Interviewer: What chemical problem does this site on the Methylophaga BLUF domain protein pose?

Designer: It mixes hydrophobic strand and helix surfaces with acidic side chains and a proline-rich tail, so a binder has to cover greasy patches without stranding charges. Every structure and outcome here is computed, not measured.

Interviewer: The target sequence is MYSITYVSKATEDYSQAQLLALLEVCHRNNLRDKLTGQLLYKDREFMQVLEGDEMVLKRVFEKICRDKRHKNILILDEGFIQQREFDDWSMGFNNLDEELQHHIPGYSDILNYPLTGHEFQAQPSLAQKLLLSFKSPPPV

Our starting helical minibinder, the first reference, is SKLTKEIEEYVAKLLGLMELLGEVFGDIEEYKEIFEEFEKVKNPKTLKRARRKLLRFVMKNIFRRRRQ

Co-folded model of the target and the binder:
Amino acid sequence: MYSITYVSKATEDYSQAQLLALLEVCHRNNLRDKLTGQLLYKDREFMQVLEGDEMVLKRVFEKICRDKRHKNILILDEGFIQQREFDDWSMGFNNLDEELQHHIPGYSDILNYPLTGHEFQAQPSLAQKLLLSFKSPPPV
Amino acid sequence: SKLTKEIEEYVAKLLGLMELLGEVFGDIEEYKEIFEEFEKVKNPKTLKRARRKLLRFVMKNIFRRRRQ
């Protein structure tokens, strides 16, 4: 079992309709390819963890790297894992109507409940900065 | 050894991140489990495992509000 975790910059400020369209395509393709994990979108940033067969995942990641919807892709972690940590593949983004959330396969409400800590609310980019602290690879 | 010192320095940087997260997430069981993983770090393999758990925790939780 293999895993890739990355962040990237969205090339524009995507609308809810565009994010739903992306979710539907990714959910279908990842189910077919037996890829699990989670994609998050917030403040023009994409963040994703993918898990699956190494050859399949690497082939899919090459397509991800060529996708024009984002740029500046940075791998935060990559390598073999003993077992999957996600049961399926899901996508989280804010502003989806709550009545729709239960009817859209692959939607995650993880981002609908932002932290209420003063520092996180006052500085929305802090979460992105914390993720970027993983830029330095560990010693081998 | 030089590798051991590099591992210790890398762990110290990630424990700094853990301290920041502890102010918000310190009561969450997953946070405590990650701290225990860092206590087990002895080599590159165990460091990669602990780092991965912390990264996934950060990804899942830094935007999440605890429900009351």
């Amino acid at each position: 079992m293999y895993s890739i975790t990355y962040v990237s910059k969205a090339t524009e400020d995507y609308s809810q309709a565009q994010l739903l369209a992306l979710l539907e395509v990714c959910h279908r393709n990842n189910l077919r390819d037996k890829l699990t994990g989670q994609l998050l979108y917030k403040d023009r940033e994409f963040m994703q963890v993918l898990e699956g067969d190494e050859m399949v995942l690497k082939r899919v990641f090459e397509k991800i790297c060529r996708d024009k919807r984002h740029k500046n892709i940075l791998i935060l972690d990559e390598g073999f894992i003993q077992q999957r940590e996600f049961d399926d593949w899901s996508m989280g983004f804010n502003n989806l109507d709550e009545e729709l959330q239960h009817h859209i396969p692959g939607y995650s409400d993880i981002l609908n409940y932002p932290l209420t800590g003063h520092e996180f609310q006052a500085q929305p980019s802090l979460a992105q900065k914390l993720l970027l602290s993983f830029k330095s690879p560990p010693p081998v | 050894s030089k590798l051991t010192k590099e591992i210790e320095e890398y762990v110290a940087k990630l424990l700094g991140l853990m301290e920041l997260l502890g102010e918000v997430f310190g009561d969450i069981e997953e946070y405590k489990e990650i701290f225990e993983e860092f206590e087990k770090v002895k080599n590159p393999k165990t460091l990669k495992r602990a780092r991965r758990k912390l990264l996934r925790f950060v990804m899942k939780n830094i935007f999440r509000r605890r429900r009351q």

Assume I7K/L21S/E23K is introduced into the binder. Is binding predicted to drop?

Designer: Yes, it is predicted to drop. In the reference's first helix, I7 rests on the target's P139, L21 grazes its L130, and E23 sits near its like-charged E119. The variant has no reliable placement. Losing hydrophobic side chains may outweigh any relief of repulsion.

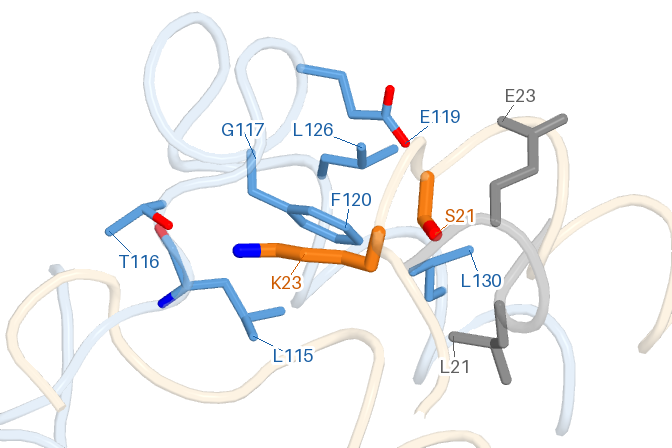
L21S/E23K overlaid on the reference pose near target E119 and L130, with old side chains gray, new ones orange and target residues blue. The close-ups each come from a single predicted structure, whose polar contacts are dashed; the text follows the consensus of the predictions, so the two can differ.

Interviewer: Before I order L20R, does it hurt binding?

Designer: Yes, predicted binding suffers. The binder's L20 only brushes the target's E119. Arginine might seem a suitable partner, but no dependable pose emerges, and that faint contact doesn't explain why.

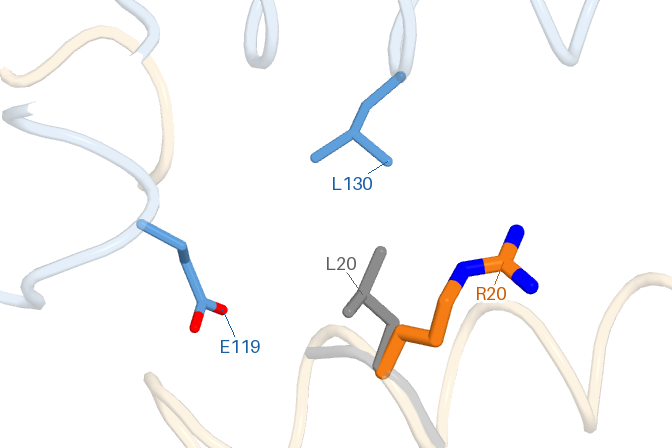
L20R overlaid on the reference pose near target E119 and L130.

Interviewer: How does E6D/V58I/F63L look?

Designer: Unremarkable, with predicted binding about level. D6 keeps the target's P139. I58, in the third helix, trades target L131 for L130 and F134, while L63, in the following loop, keeps target L111 and A127. These conservative swaps seem tolerated together, but aren't kept.

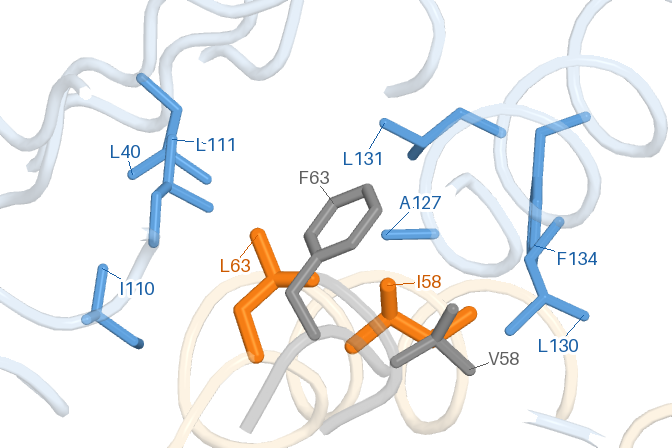
V58I/F63L beside target L111, A127, L130, L131 and F134.

Interviewer: Does M59N/F63L improve or worsen binding?

Designer: It worsens predicted binding and leaves the pose uncertain. The binder's M59 normally lies against target strand residues Q48 and V49. Since F63L is tolerated in the previous trial, I suspect the short, polar asparagine covers that strand poorly.

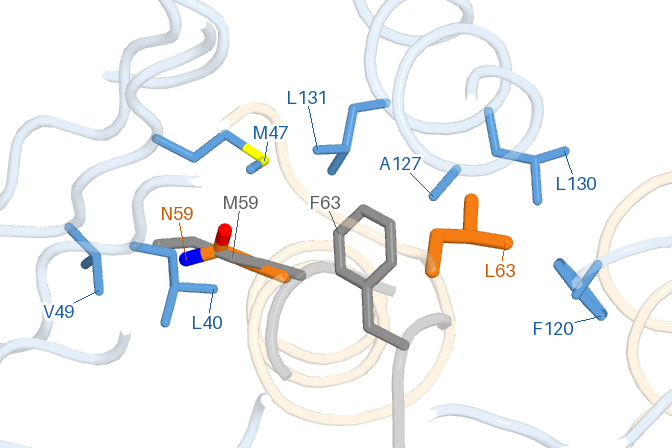
M59N/F63L overlaid on the reference pose near target M47, V49 and A127.

Interviewer: In the model, does R65P tighten or loosen the complex?

Designer: Neither; the modelled complex is about as stable. Proline has no backbone NH, and the loop loses its backbone hydrogen bond to target Y113, just skimming target I110 instead. A new salt bridge from binder K60 to target E85 may compensate. The reference stands.

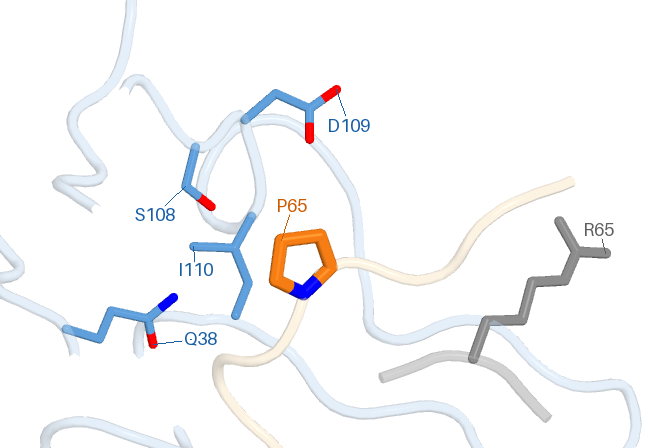
R65P near target D109 and I110, with the old binder overlaid on the new pose.

Interviewer: What does L55F/R64Q do?

Designer: It weakens predicted binding, with no convincing pose. The binder's L55 nestles among target T5, L76 and F134, where a ring may be too bulky. R64 bonds to target L115 through its backbone, which glutamine could also do, but neither mutation is isolated.

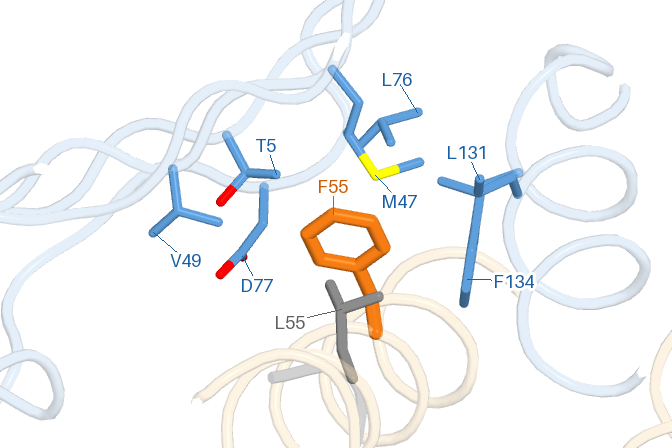
L55F beside target T5, L76 and F134.

Interviewer: Suppose we introduce E23K/L47F/L55H. Is binding expected to fall?

Designer: Yes, it is expected to fall, and the placement is doubtful. Histidine brings a polar ring to L55's largely hydrophobic niche. The binder also changes its charge near target E119 and enlarges L47, which leans on target P138 and P139. Any could contribute.

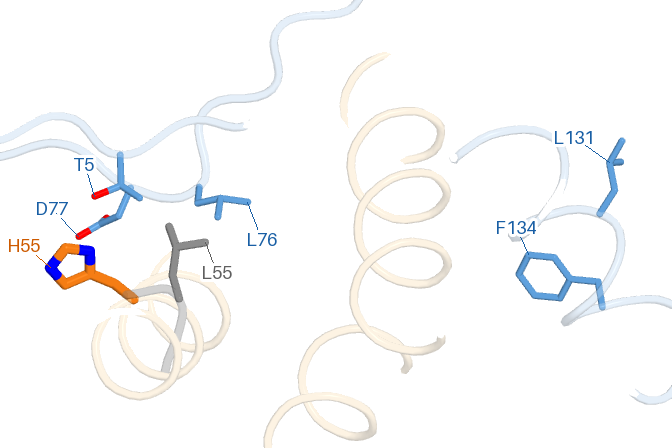
L55H beside target T5, L76 and F134.

Interviewer: Before ordering L47V, should I expect it to hurt?

Designer: No, it's predicted to be essentially neutral. The shorter valine hardly reaches target P138 and P139, while binder K13 gains a hydrogen bond to target S136. Close packing at position 47 seems dispensable. The reference is unchanged.

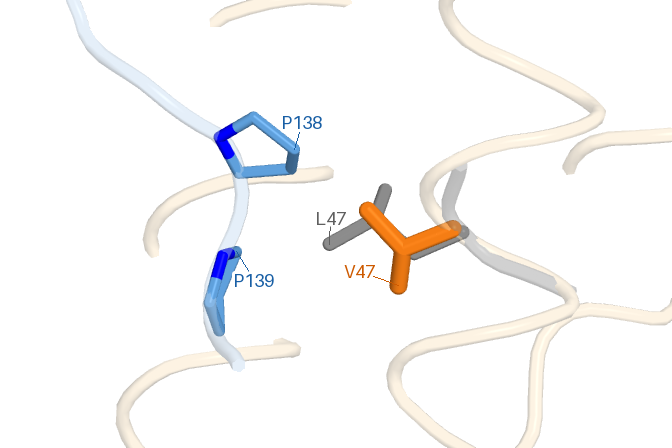
L47V near target P138 and P139, with the old binder overlaid on the new pose.

Interviewer: What's the outlook for I7K/R51L/R52I?

Designer: Poor; predicted binding deteriorates and no pose is trustworthy. Binder R51 and R52 both form salt bridges with target D77, and R51 hydrogen-bonds to the target backbone at L76 and F134. Hydrophobic side chains can do neither, a plausible cause, though I7K comes along too.

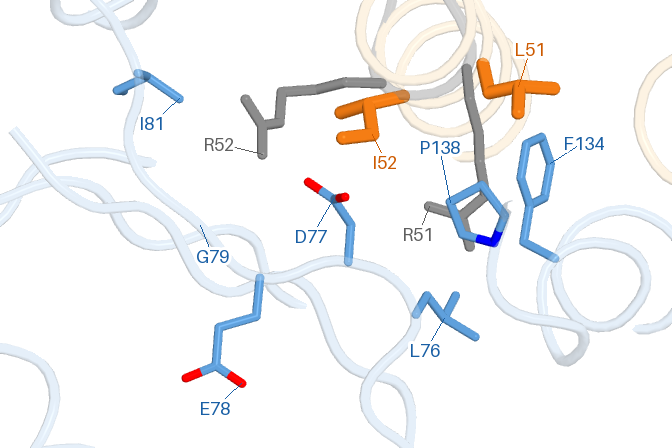
R51L/R52I overlaid on the reference pose near target L76, D77 and F134.

Interviewer: Is L47S/M59L/R67K better or worse for binding?

Designer: Worse, in the prediction, without a settled pose. Binder R67 has no lasting contact to lose. Serine offers the target's prolines little packing, and branched leucine may fit target Q48 and V49 less well than flexible methionine.

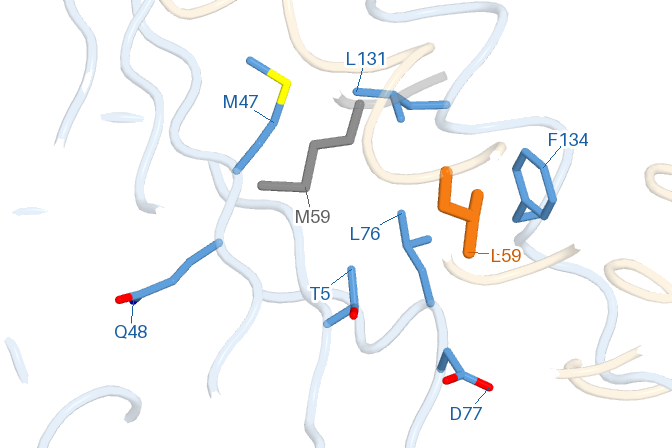
M59L overlaid on the reference pose near target M47 and Q48.

Interviewer: Does F25H tighten or loosen the modelled complex?

Designer: It loosens the modelled complex, leaving its geometry unclear. F25, in the binder's first helix, sits against target L115. Histidine keeps a ring but adds polarity, so hydrophobicity probably matters, either for that contact or for the binder's own fold.

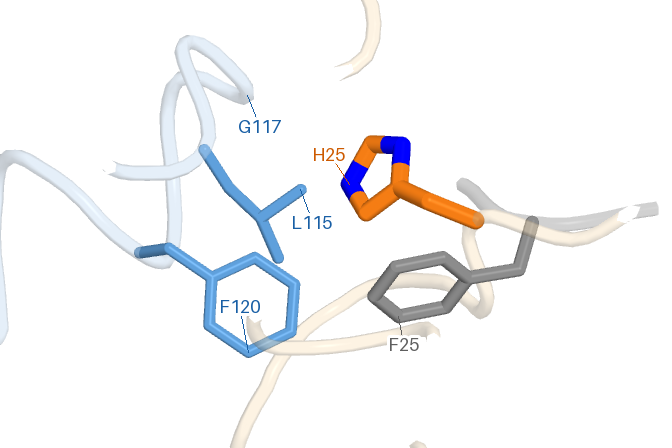
F25H overlaid on the reference pose near target L115 and F120.

Interviewer: What happens with R51Y/F63D/R65Y?

Designer: Predicted binding weakens, and the binder finds no clear seat. Tyrosine at 51 cannot form the salt bridge to target D77, and aspartate puts a charge where F63 meets target L111 and A127. With the loop's R65 also changed, blame can't be assigned.

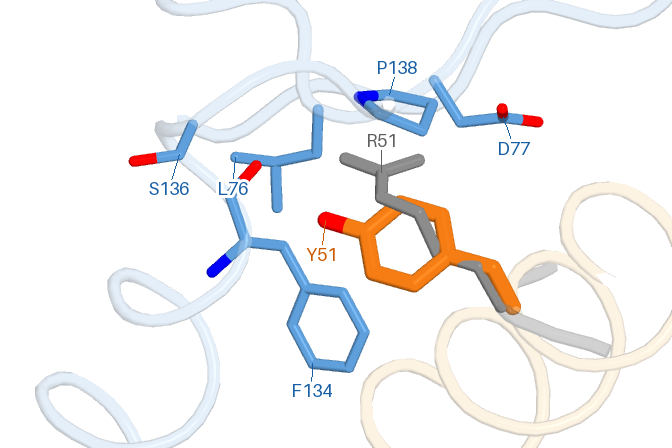
R51Y overlaid on the reference pose near target L76, D77 and F134.

Interviewer: Assume L21Y/L55E goes in. Does predicted binding drop?

Designer: Yes, it's predicted to drop, with the pose unresolved. Glutamate at 55 would bury a charge against target L76 and F134, which is usually costly. The larger tyrosine at 21, near target L130, could also interfere.

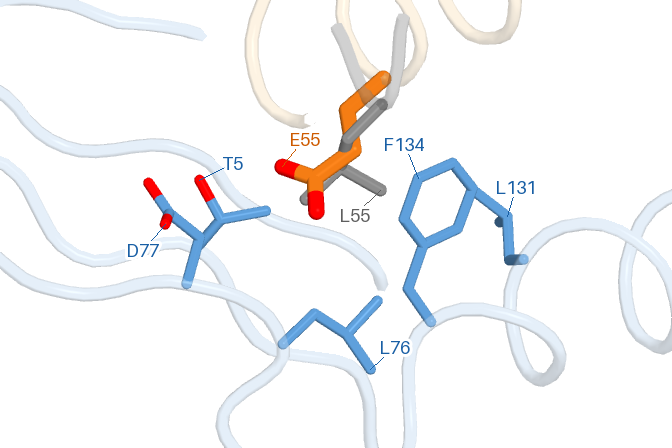
L55E overlaid on the reference pose near target T5, L76 and F134.

Interviewer: Before L47Q/R51K/L55V goes on the order sheet, does it hurt?

Designer: Yes, modelled binding suffers and no firm pose appears. Lysine keeps the charge for target D77 but lacks arginine's spread of hydrogen-bond donors. Valine may underfill L55's niche, and glutamine adds polarity beside the target's prolines. Their effects can't be separated.

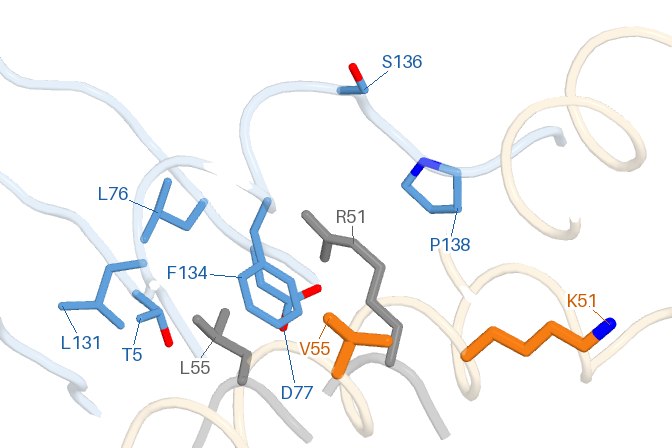
R51K/L55V overlaid on the reference pose near target L76, D77 and F134.

Interviewer: How does E23P/R56M/R64G look?

Designer: Poor; computed binding declines, and the arrangement is uncertain. Methionine removes binder R56's salt bridges to target E51 and E85 and its hydrogen bond to target S3. Proline may disrupt the first helix, and glycine may slacken the loop that meets target L115.

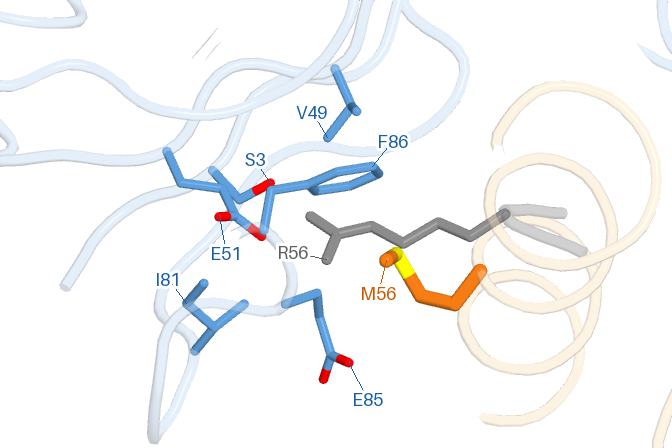
R56M beside target S3, V49, E51 and E85.

Interviewer: Does R56M/R65P/R67N improve or worsen binding?

Designer: It improves predicted binding and becomes the reference. M56 exchanges those salt bridges for packing on target V49, still touching target E85. P65 grazes target Y113, and N67 makes no stable contact. Elsewhere, binder K48 gains a salt bridge to target D77 and binder L21 meets target L126.

R65P alone is neutral, so methionine beside a hydrophobic strand is a plausible contributor, though not isolated. The previous loss now points toward E23P or R64G.

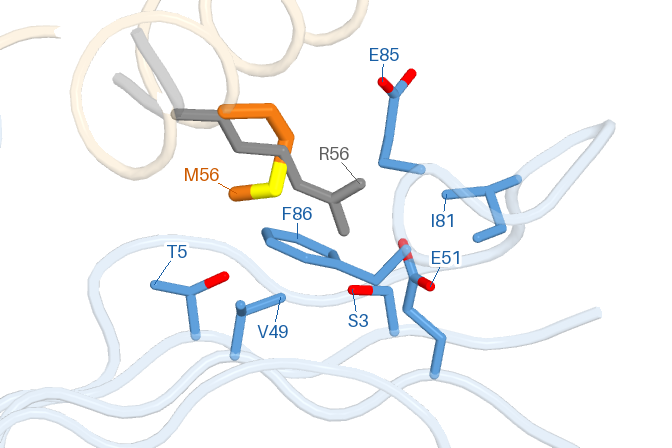
R56M beside target V49, E51, E85 and F86.

Interviewer: In the model, does V58A tighten or loosen that complex?

Designer: It tightens the modelled complex and is carried forward. In this reference, binder V58 presses on target L130; alanine scarcely reaches it, and binder L21 loses it too. The contacts don't explain the gain. Alanine's greater preference for helices might.

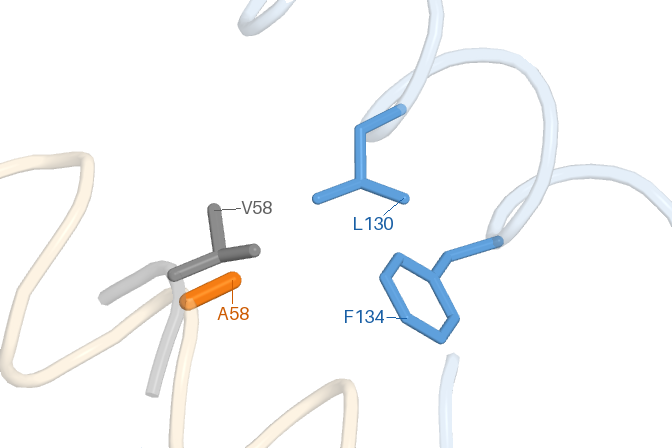
V58A beside target L130 and F134.

Interviewer: What does Y10I do to binding?

Designer: It greatly weakens predicted binding, and no credible pose remains. Y10, in the binder's first helix, hydrogen-bonds to the target backbone at S133 and S136 and lies along the tail from P137 to P139. Isoleucine lacks both the hydroxyl and the flat ring, and either may matter.

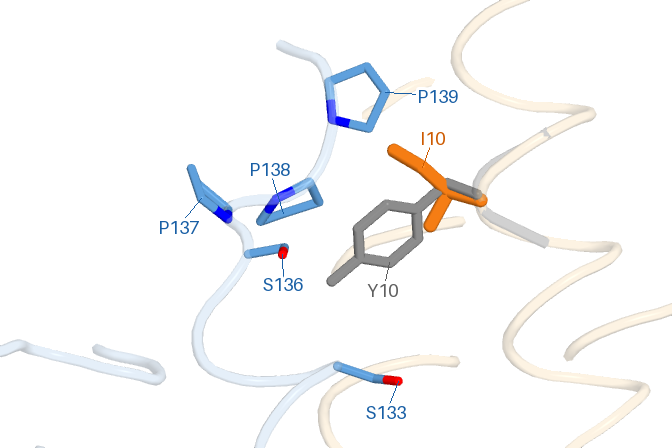
Y10I overlaid on the reference pose near target S133, S136 and P137 to P139.

Interviewer: Suppose I7Q/R66K is introduced. Is binding predicted to drop?

Designer: No, it's predicted to rise, and both are kept. Q7 rests on target P138 where I7 touched P139. K66 makes a backbone hydrogen bond to target N94, whereas R66 had no steady partner. Binder Y10 gains packing on target S133 but loses P139 and its bond to S136. Neither mutation earns the credit alone.

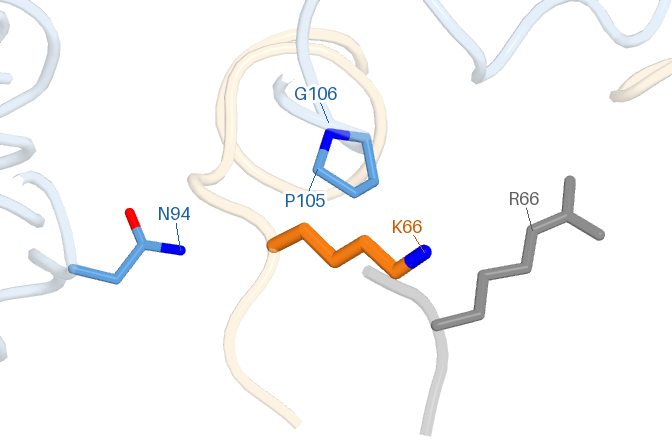
R66K near target N94, with the old binder overlaid on the new pose.

Interviewer: Which design comes out best overall?

Designer: That one, carrying I7Q/R56M/V58A/R65P/R66K/R67N. It is predicted to bind far better than the start, with a confidently modelled interface.

Its sequence is SKLTKEQEEYVAKLLGLMELLGEVFGDIEEYKEIFEEFEKVKNPKTLKRARRKLLMFAMKNIFRPKNQ

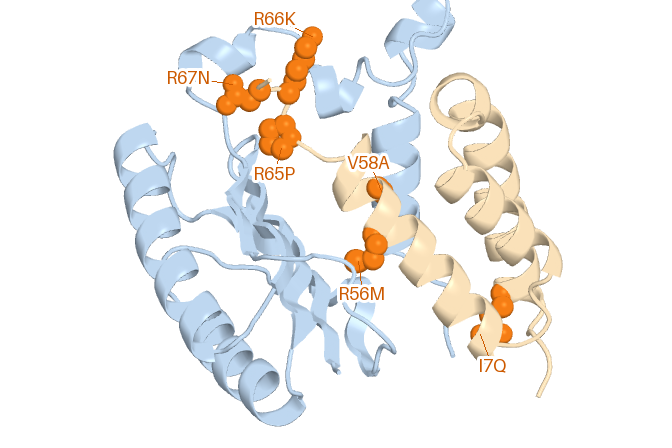
The final complex, with the target pale blue, the binder pale orange and side chains that differ from the start as orange spheres.

Interviewer: So what does this target want from a binder?

Designer: The predictions favor a third helix with hydrophobic L54, L55, M56 and M59, followed by F63, covering target V49, L76, L130 and F134. Alongside, binder K48, R51 and R52 pair with target D77, and binder K60 with target E85. That pattern rests on contacts and combined mutations.

Single mutations give firmer guidance: tyrosine at binder position 10 against the target's tail, small alanine at 58, and hydrophobic residues at 20 and 25, while 47 tolerates valine and 65 proline. The predictions argue against Y10I, L20R and F25H and, less certainly, against replacing R51 or M59, or putting rings, charge or a shorter side chain at 55.